User: The target is a bacterial four helix bundle protein.

Target sequence: MNKIRSYRDLEVYQRSYKLSVIVCTKIVFKLPAEEKFDLVDQLRRSSKAIPRLIAEGFGKKHQKKGFQKYLDDALAEDNETVVSLCHVRDIYSGYVNKDSVQKIIEEYEIIGKQIYKLKQSWDKFC

Starting minibinder: SPPTKEELIDAIEFLLMKVGDGSIKTQEELKKQQLEALERLLEENVDDPENVKFLKEKKEEFVKIVDENPDLTPEEVQLRFVKIVRQ

Predicted structure:
Amino acid sequence: MNKIRSYRDLEVYQRSYKLSVIVCTKIVFKLPAEEKFDLVDQLRRSSKAIPRLIAEGFGKKHQKKGFQKYLDDALAEDNETVVSLCHVRDIYSGYVNKDSVQKIIEEYEIIGKQIYKLKQSWDKFC
Amino acid sequence: SPPTKEELIDAIEFLLMKVGDGSIKTQEELKKQQLEALERLLEENVDDPENVKFLKEKKEEFVKIVDENPDLTPEEVQLRFVKIVRQ
């Protein structure tokens, strides 16, 4: 086999990883200092959790409900990230480009659908 | 199970994940990628007649699934194929 099959080859992993980097390097630094230990901390944690949970679930995919449990957790973090980004868009529109944040929100909504479909497909495979 | 069988199951599994995450949307896309995976396995096993025989038999079975069932989703094709390979 000439290609290593890994969680890194899943589009849902690649998208969530790329977005977490954008959130942590481009978005959270625009927020005011009072959010440092609130919205900034929440976004950094939840956005990074999504690709981590996909990778952890992939490593456990042959255990009973191993992948599915982590995919459920990743979906929950995706929902949290969407809500937090909606707060950035609506509270801090003077600090961020509203259209840029909206595009990121839409990308996370696509990721949520991908996580859900992957879980459903994996349930049937098992 | 033999290493060739496990490698084929891994390929089926991976392509099912790509169907699930939306990377593969149609039976035509799935057919192309599954046949590419089978051809790669055949190339890797060219010096092992038993493995070549096994892989050619499974390739024929896969083609039969897709040719006889144009209305199956890519997910349904992979689920049916993995059952055949696991036997």

Advisor: All structures and binding effects discussed here are computed predictions, not measurements.

User: What does Leu16Gly/Asp21Leu do? In the binder's first helix, Leu16 packs on target Ser121 and Phe125, while Asp21 hydrogen-bonds to the backbone of target Glu11 and Val12.

Advisor: Predicted affinity falls sharply, and no reliable pose emerges. Leucine cannot make aspartate's side-chain hydrogen bonds, and glycine gives up packing and may loosen the helix. The starting design remains the baseline.

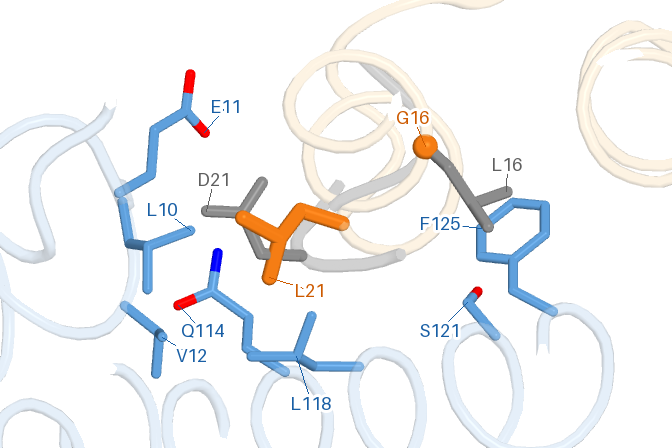
Asp21Leu/Leu16Gly near target Glu11, Val12 and Phe125, with old side chains gray, new ones orange and target residues blue. These views use one predicted model apiece and draw its polar contacts as dashes; a bond that most other predictions lack is treated as absent in the text.

User: And Ala11Asp/Leu16Val? Binder Ala11 only grazes target Arg5, and Leu16 lies against target Ser121 and Phe125.

Advisor: This variant is predicted to bind better and becomes the baseline. Asp11 forms a salt bridge with target Arg5, while the smaller Val16 keeps leucine's partners. The charge pairing plausibly helps, though neither mutation is tested alone.

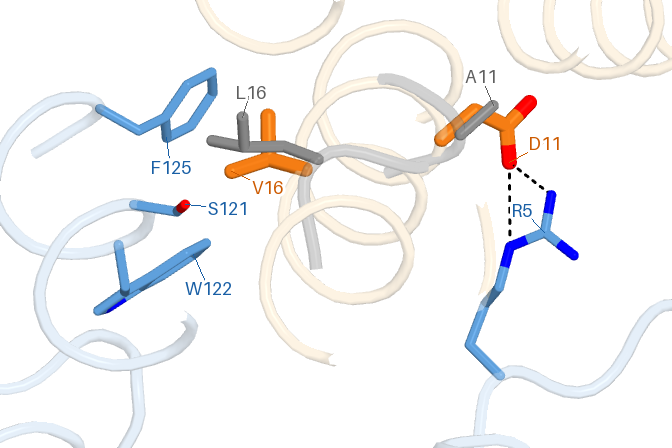
Leu16Val/Ala11Asp with target Arg5, Ser121 and Phe125.

User: What about Asp11Ser/Glu13Leu/Asp21Phe/Leu79Ala? Besides the polar links of Asp11 and Asp21, binder Glu13 hydrogen-bonds to target His62, and Leu79, in helix 4, packs on target Phe125.

Advisor: It is far less likely to bind, by the model, and has no dependable pose. Stripping several polar anchors while shrinking a hydrophobic side chain probably removes too much.

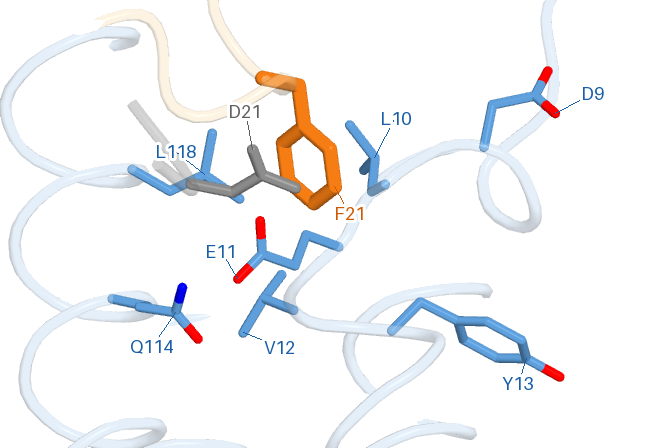
Asp21Phe overlaid on the earlier pose, near target Glu11, Val12 and Gln114.

User: Next is Lys18Arg/Gly20Ala/Asp21Glu/Glu44Met. Binder Lys18 brushes target Leu10, Gly20 shares a backbone hydrogen bond with target Leu118, Asp21 holds the target backbone, and Glu44 has no lasting contact.

Advisor: Expect a much weaker binder. Arg18 reaches target Asp9 and Met44 target Ile4, but Ala20 loses the backbone bond and Glu21 has no stable partner. Glutamate keeps the charge, so length may matter at position 21.

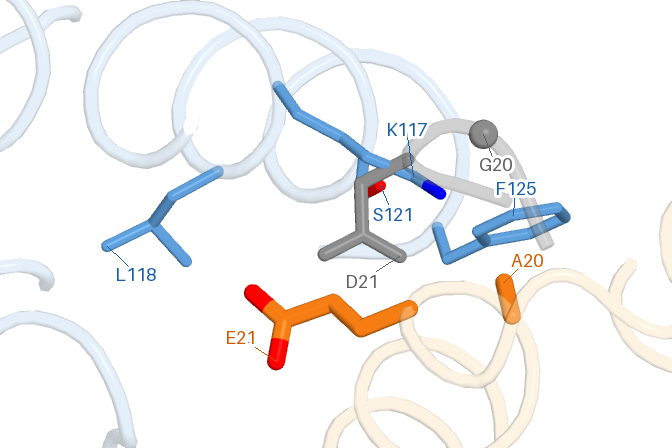
Asp21Glu/Gly20Ala with target Lys117, Leu118 and Phe125, the old binder overlaid on the new pose.

User: How does Glu13Ile/Gly20Val/Asp21Trp/Arg40Trp fare? Binder Glu13, Gly20 and Asp21 make those hydrogen bonds, and Arg40, in helix 2, touches target Lys3 near the like-charged target Arg5.

Advisor: Predicted affinity falls, and the pose shifts. Ile13 meets target Cys126, Val20 target Phe125, Trp21 target Lys117, Leu118 and Ser121, and Trp40 the target's N-terminus. The new packing apparently cannot replace the original hydrogen bonds.

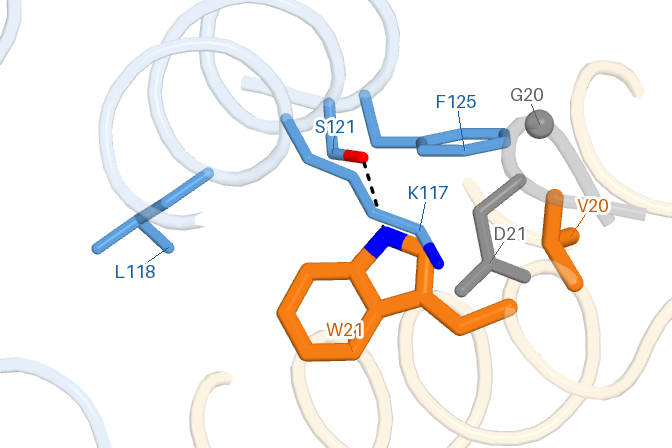
Asp21Trp/Gly20Val with target Lys117, Leu118, Ser121 and Phe125, the old binder overlaid on the new pose.

User: Consider Asp11Phe/Met17Ile/Ser23Pro. Binder Asp11 pairs with target Arg5, Met17 nestles among target Phe58, Lys61, Phe67, Leu118 and Trp122, and loop residue Ser23 skims target Glu11.

Advisor: These mutations are predicted to diminish binding greatly, leaving no trustworthy pose. Phenylalanine cannot form the salt bridge, branched isoleucine may suit the pocket less than flexible methionine, and proline could distort the loop.

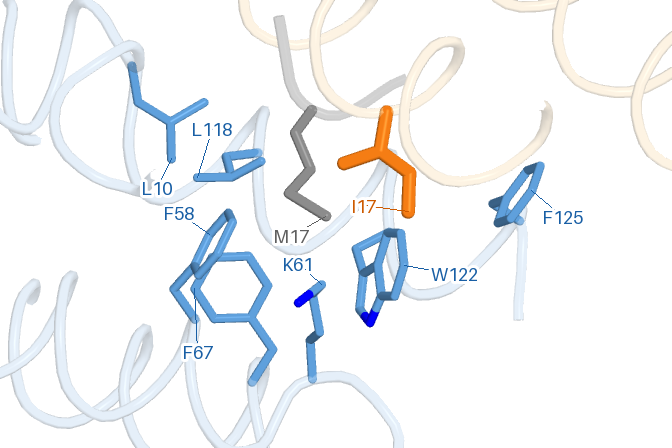
Met17Ile overlaid on the earlier pose, among target Phe58, Phe67, Leu118 and Trp122.

User: And Asp11Phe/Met17Ile/Gly20Ala/Glu39Asp? The first two repeat, binder Gly20 bonds to target Leu118, and Glu39 has no regular partner.

Advisor: It is predicted to bind worse, although a pose forms. Phe11 packs on target Ile4 and Arg5, Ile17 occupies methionine's pocket, and Asp39 stays free. Ala20 touches target Leu118 without the backbone bond, a loss that may contribute. Since Phe11 and Ile17 can dock here, Pro23 becomes a suspect in the previous variant.

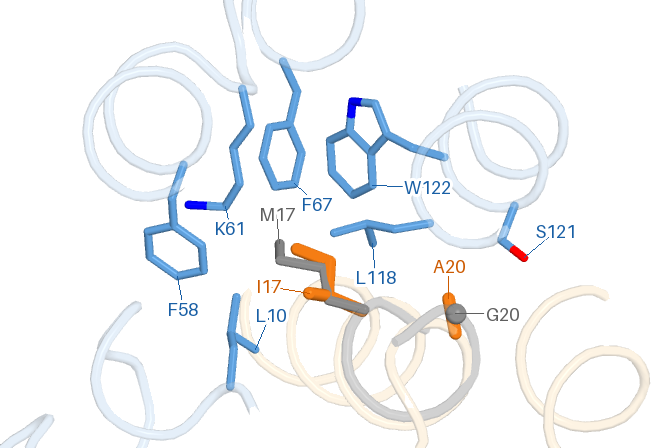
Met17Ile/Gly20Ala with target Phe58, Leu118 and Trp122.

User: What of Asp11Trp/Phe14Leu/Arg40Asp/Leu79Phe? Binder Asp11 pairs with target Arg5, and Phe14 covers target Arg5, Asp9, Leu10 and Phe58. Arg40 touches target Lys3, and Leu79 target Phe125.

Advisor: Predicted affinity rises, making this the baseline. Trp11 packs on target Lys3 and Arg5, Leu14 keeps target Arg5 and Asp9, and Phe79 spans target Lys124 and Phe125. Binder Glu13 also regains a salt bridge to target Lys61. Asp40 hardly touches the target but may relieve repulsion from its Arg5. No single mutation can be credited.

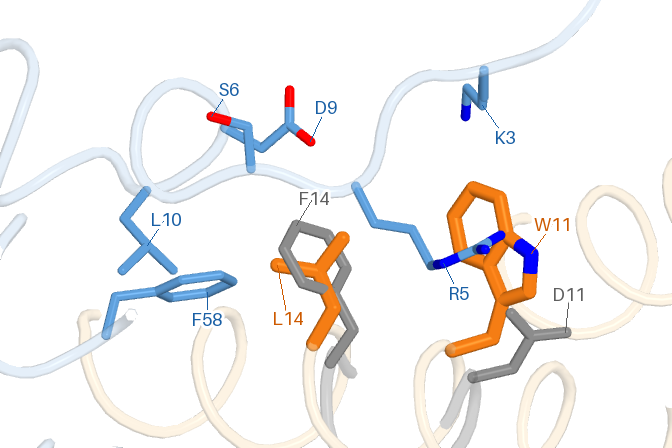
Phe14Leu/Asp11Trp with target Lys3, Arg5 and Asp9.

User: Then Trp11Asp/Leu14His? Binder Trp11 rests on target Lys3 and Arg5, and Leu14 on target Arg5 and Asp9.

Advisor: The model makes this one less likely to bind. Asp11 restores the salt bridge and His14 hydrogen-bonds to target Asp9, but tryptophan's packing goes, as does binder Glu13's bridge to target Lys61. Those losses may outweigh the gains here.

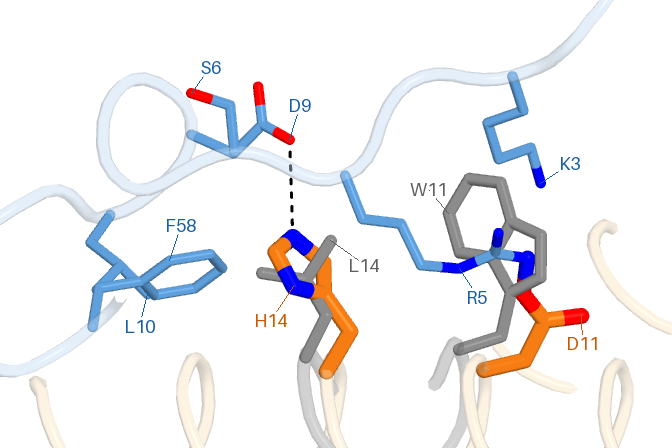
Leu14His/Trp11Asp with target Lys3, Arg5 and Asp9.

User: How about Leu14His/Lys32Glu/Asp40Arg? Binder Leu14 touches target Arg5 and Asp9, Lys32 has no persistent contact, and Asp40 grazes target Lys3.

Advisor: A weaker binder is expected. His14 bonds to target Asp9 and adds packing on target Ser6 and Phe58, while Glu32 and Arg40 find no steady partners. Binder Glu13 again loses target Lys61. Returning positive charge near the target's basic N-terminus might also hurt.

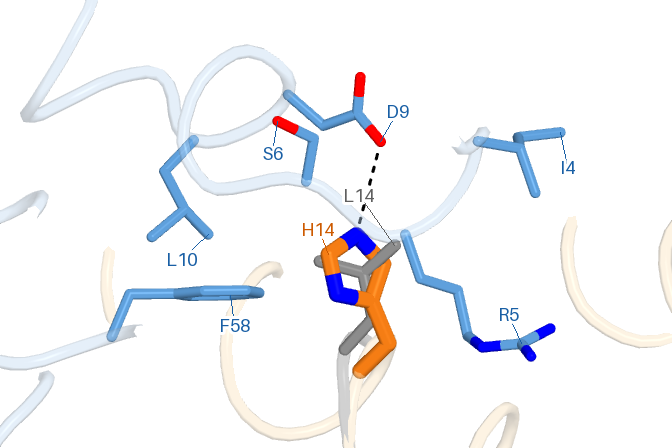
Leu14His with target Arg5, Ser6, Asp9 and Phe58.

User: What happens with Trp11Phe/Lys18Gly/Asp21Phe/Glu43Lys? Binder Trp11 lies on target Lys3 and Arg5, Lys18 brushes target Asp9 and Leu10, Asp21 grips the target backbone, and Glu43 is unengaged.

Advisor: Predicted affinity falls steeply, with no convincing pose. Losing Asp21's hydrogen bonds is a likely cause, and glycine may also destabilize the first helix.

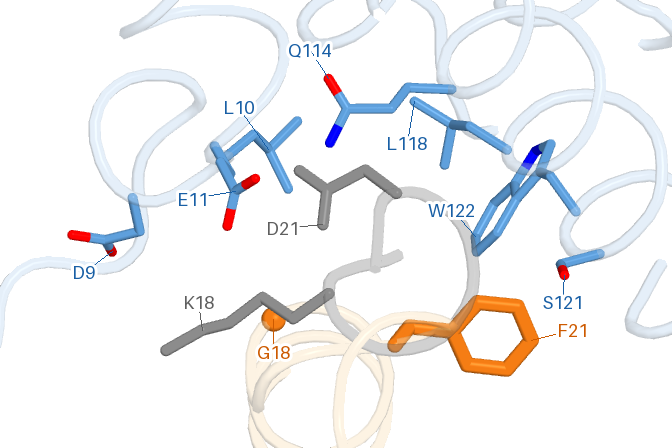
Asp21Phe/Lys18Gly overlaid on the earlier pose, near target Leu10, Glu11 and Gln114.

User: And Trp11Asp/Leu14His/Gln78Ile? Binder Trp11 and Leu14 both pack on target Arg5, and Gln78, in helix 4, just reaches target Phe125.

Advisor: This combination is predicted to boost binding and becomes the baseline. Asp11 pairs with target Arg5, His14 bonds to target Asp9 and packs on target Phe58, and binder Lys25 gains a salt bridge to target Glu11. Only Gln78Ile separates it from the earlier Trp11Asp/Leu14His, so that mutation makes the difference in this background. Yet Ile78 has no consistent target contact, so the contacts don't explain why.

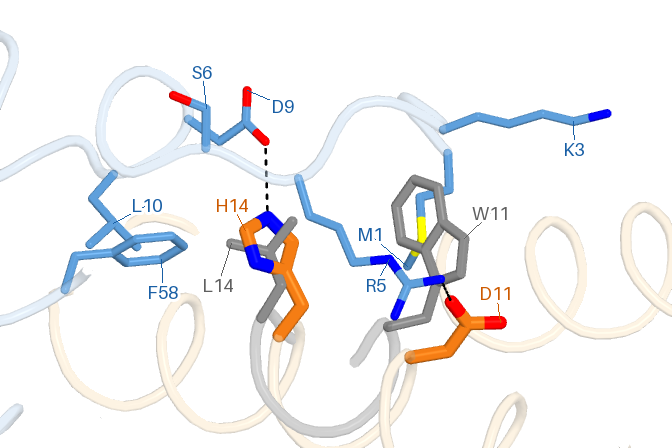
Leu14His/Trp11Asp with target Arg5, Asp9 and Phe58.

User: What does Glu13Ile/Lys25Asn do? Binder Glu13 bonds to target His62 and packs on target Trp122 and Phe125, while loop residue Lys25 pairs with target Glu11.

Advisor: It is predicted to bind far worse, and no credible pose remains. Isoleucine cannot make that hydrogen bond, nor asparagine the salt bridge, and either loss could matter.

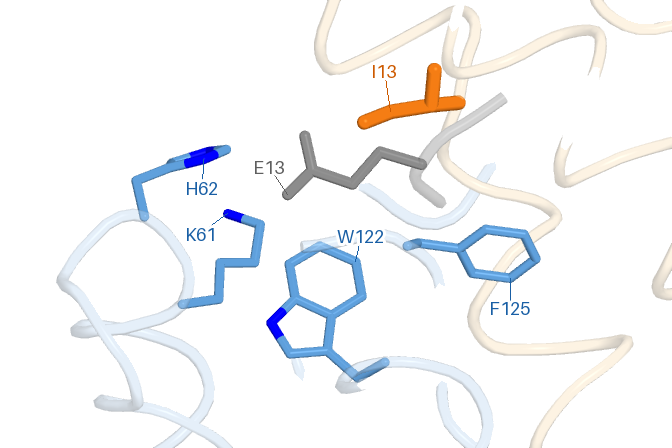
Glu13Ile with target His62, Trp122 and Phe125.

User: And Glu13Asp/Glu36Lys? Binder Glu13 has those same partners, and Glu36 skims target Met1.

Advisor: By the model, binding becomes much less likely. Asp13 still packs on target Trp122 and Phe125 but misses target His62, probably because it is too short. Lys36 makes no lasting contact, though its charge could contribute.

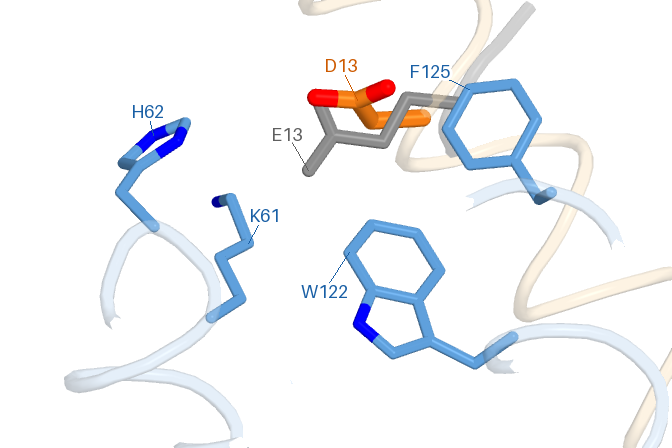
Glu13Asp with target Lys61, His62, Trp122 and Phe125.

User: What about Leu15Phe/Asp21Asn/Gly22Phe/Arg86Ser? Binder Leu15 has no steady partner, Asp21 bonds to the target backbone, Gly22 grazes target Glu11 and Gln114, and Arg86 bonds to target Phe125's backbone.

Advisor: This is expected to be a far weaker binder, without a reliable pose. Asparagine matches aspartate's size but lacks its charge, Phe22 may crowd the loop, and Ser86 lacks arginine's reach. Their effects cannot be separated.

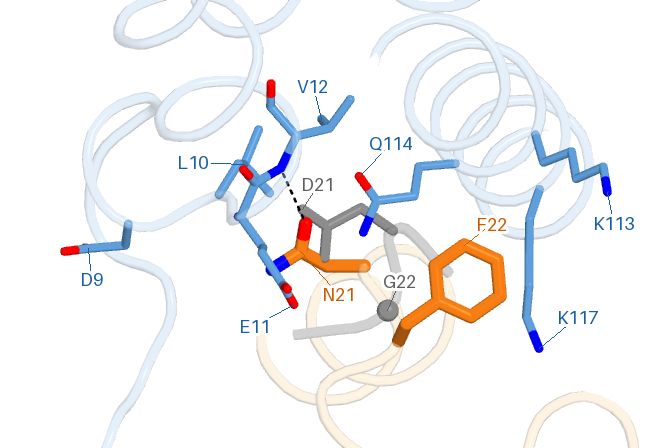
Asp21Asn/Gly22Phe with target Glu11, Val12 and Gln114.

User: How does His14Asp/Asp21His/Gly22Lys fare? Binder His14 bonds to target Asp9, Asp21 to the backbone of target Glu11 and Val12, and Gly22 lightly touches target Glu11 and Gln114.

Advisor: Predicted affinity falls a long way, and the binder finds no dependable placement. Asp14 would face the like-charged target Asp9, and His21 probably cannot reproduce aspartate's backbone grip.

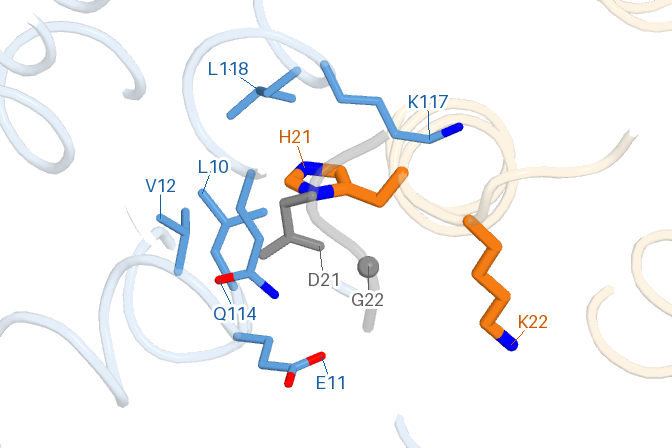
Asp21His/Gly22Lys with target Glu11, Val12 and Gln114.

User: Which design comes out best overall?

Advisor: The one carrying Ala11Asp/Phe14His/Leu16Val/Arg40Asp/Gln78Ile/Leu79Phe. It is predicted to bind far better than the start, with a confidently modelled interface.

Final sequence: SPPTKEELIDDIEHLVMKVGDGSIKTQEELKKQQLEALEDLLEENVDDPENVKFLKEKKEEFVKIVDENPDLTPEEVIFRFVKIVRQ

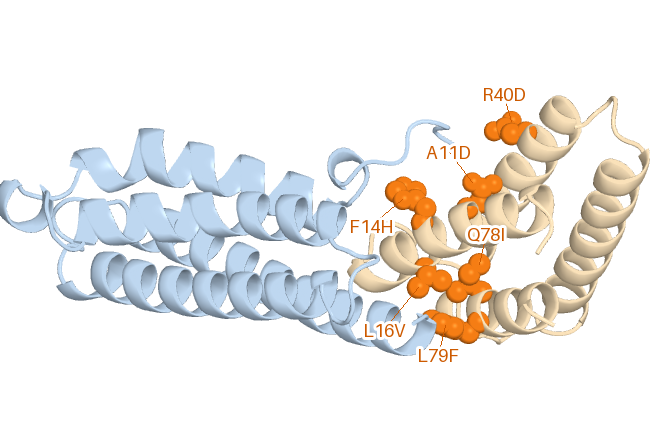
The final complex, with the target pale blue, the binder pale orange and side chains that differ from the start as orange spheres.

User: What does this target want from a binder?

Advisor: The predictions favor a first helix with precisely sized polar anchors: Asp21 for the backbone of target Glu11 and Val12, and Glu13 for target His62. Between them, Met17 fills the largely aromatic pocket and tiny Gly20 allows a backbone bond to target Leu118. Every variant replacing any of these is predicted to bind worse, though always alongside other mutations.

Around target Phe125, the predictions favor hydrophobic packing from binder Val16, Phe79 and Val82, with Arg86 bonding to the target backbone. Near target Arg5 and Asp9 there is more latitude: aspartate or tryptophan at binder position 11, and histidine or leucine at 14, depending on background. Binder Lys25 complements target Glu11, and Ile78 appears to help indirectly.

The predictions argue against trading the polar anchors for hydrophobic bulk, or even swapping aspartate and glutamate there. More tentatively, avoid new glycines in the first helix, proline or bulky residues in the following loop, and like charges facing target Arg5 or Asp9.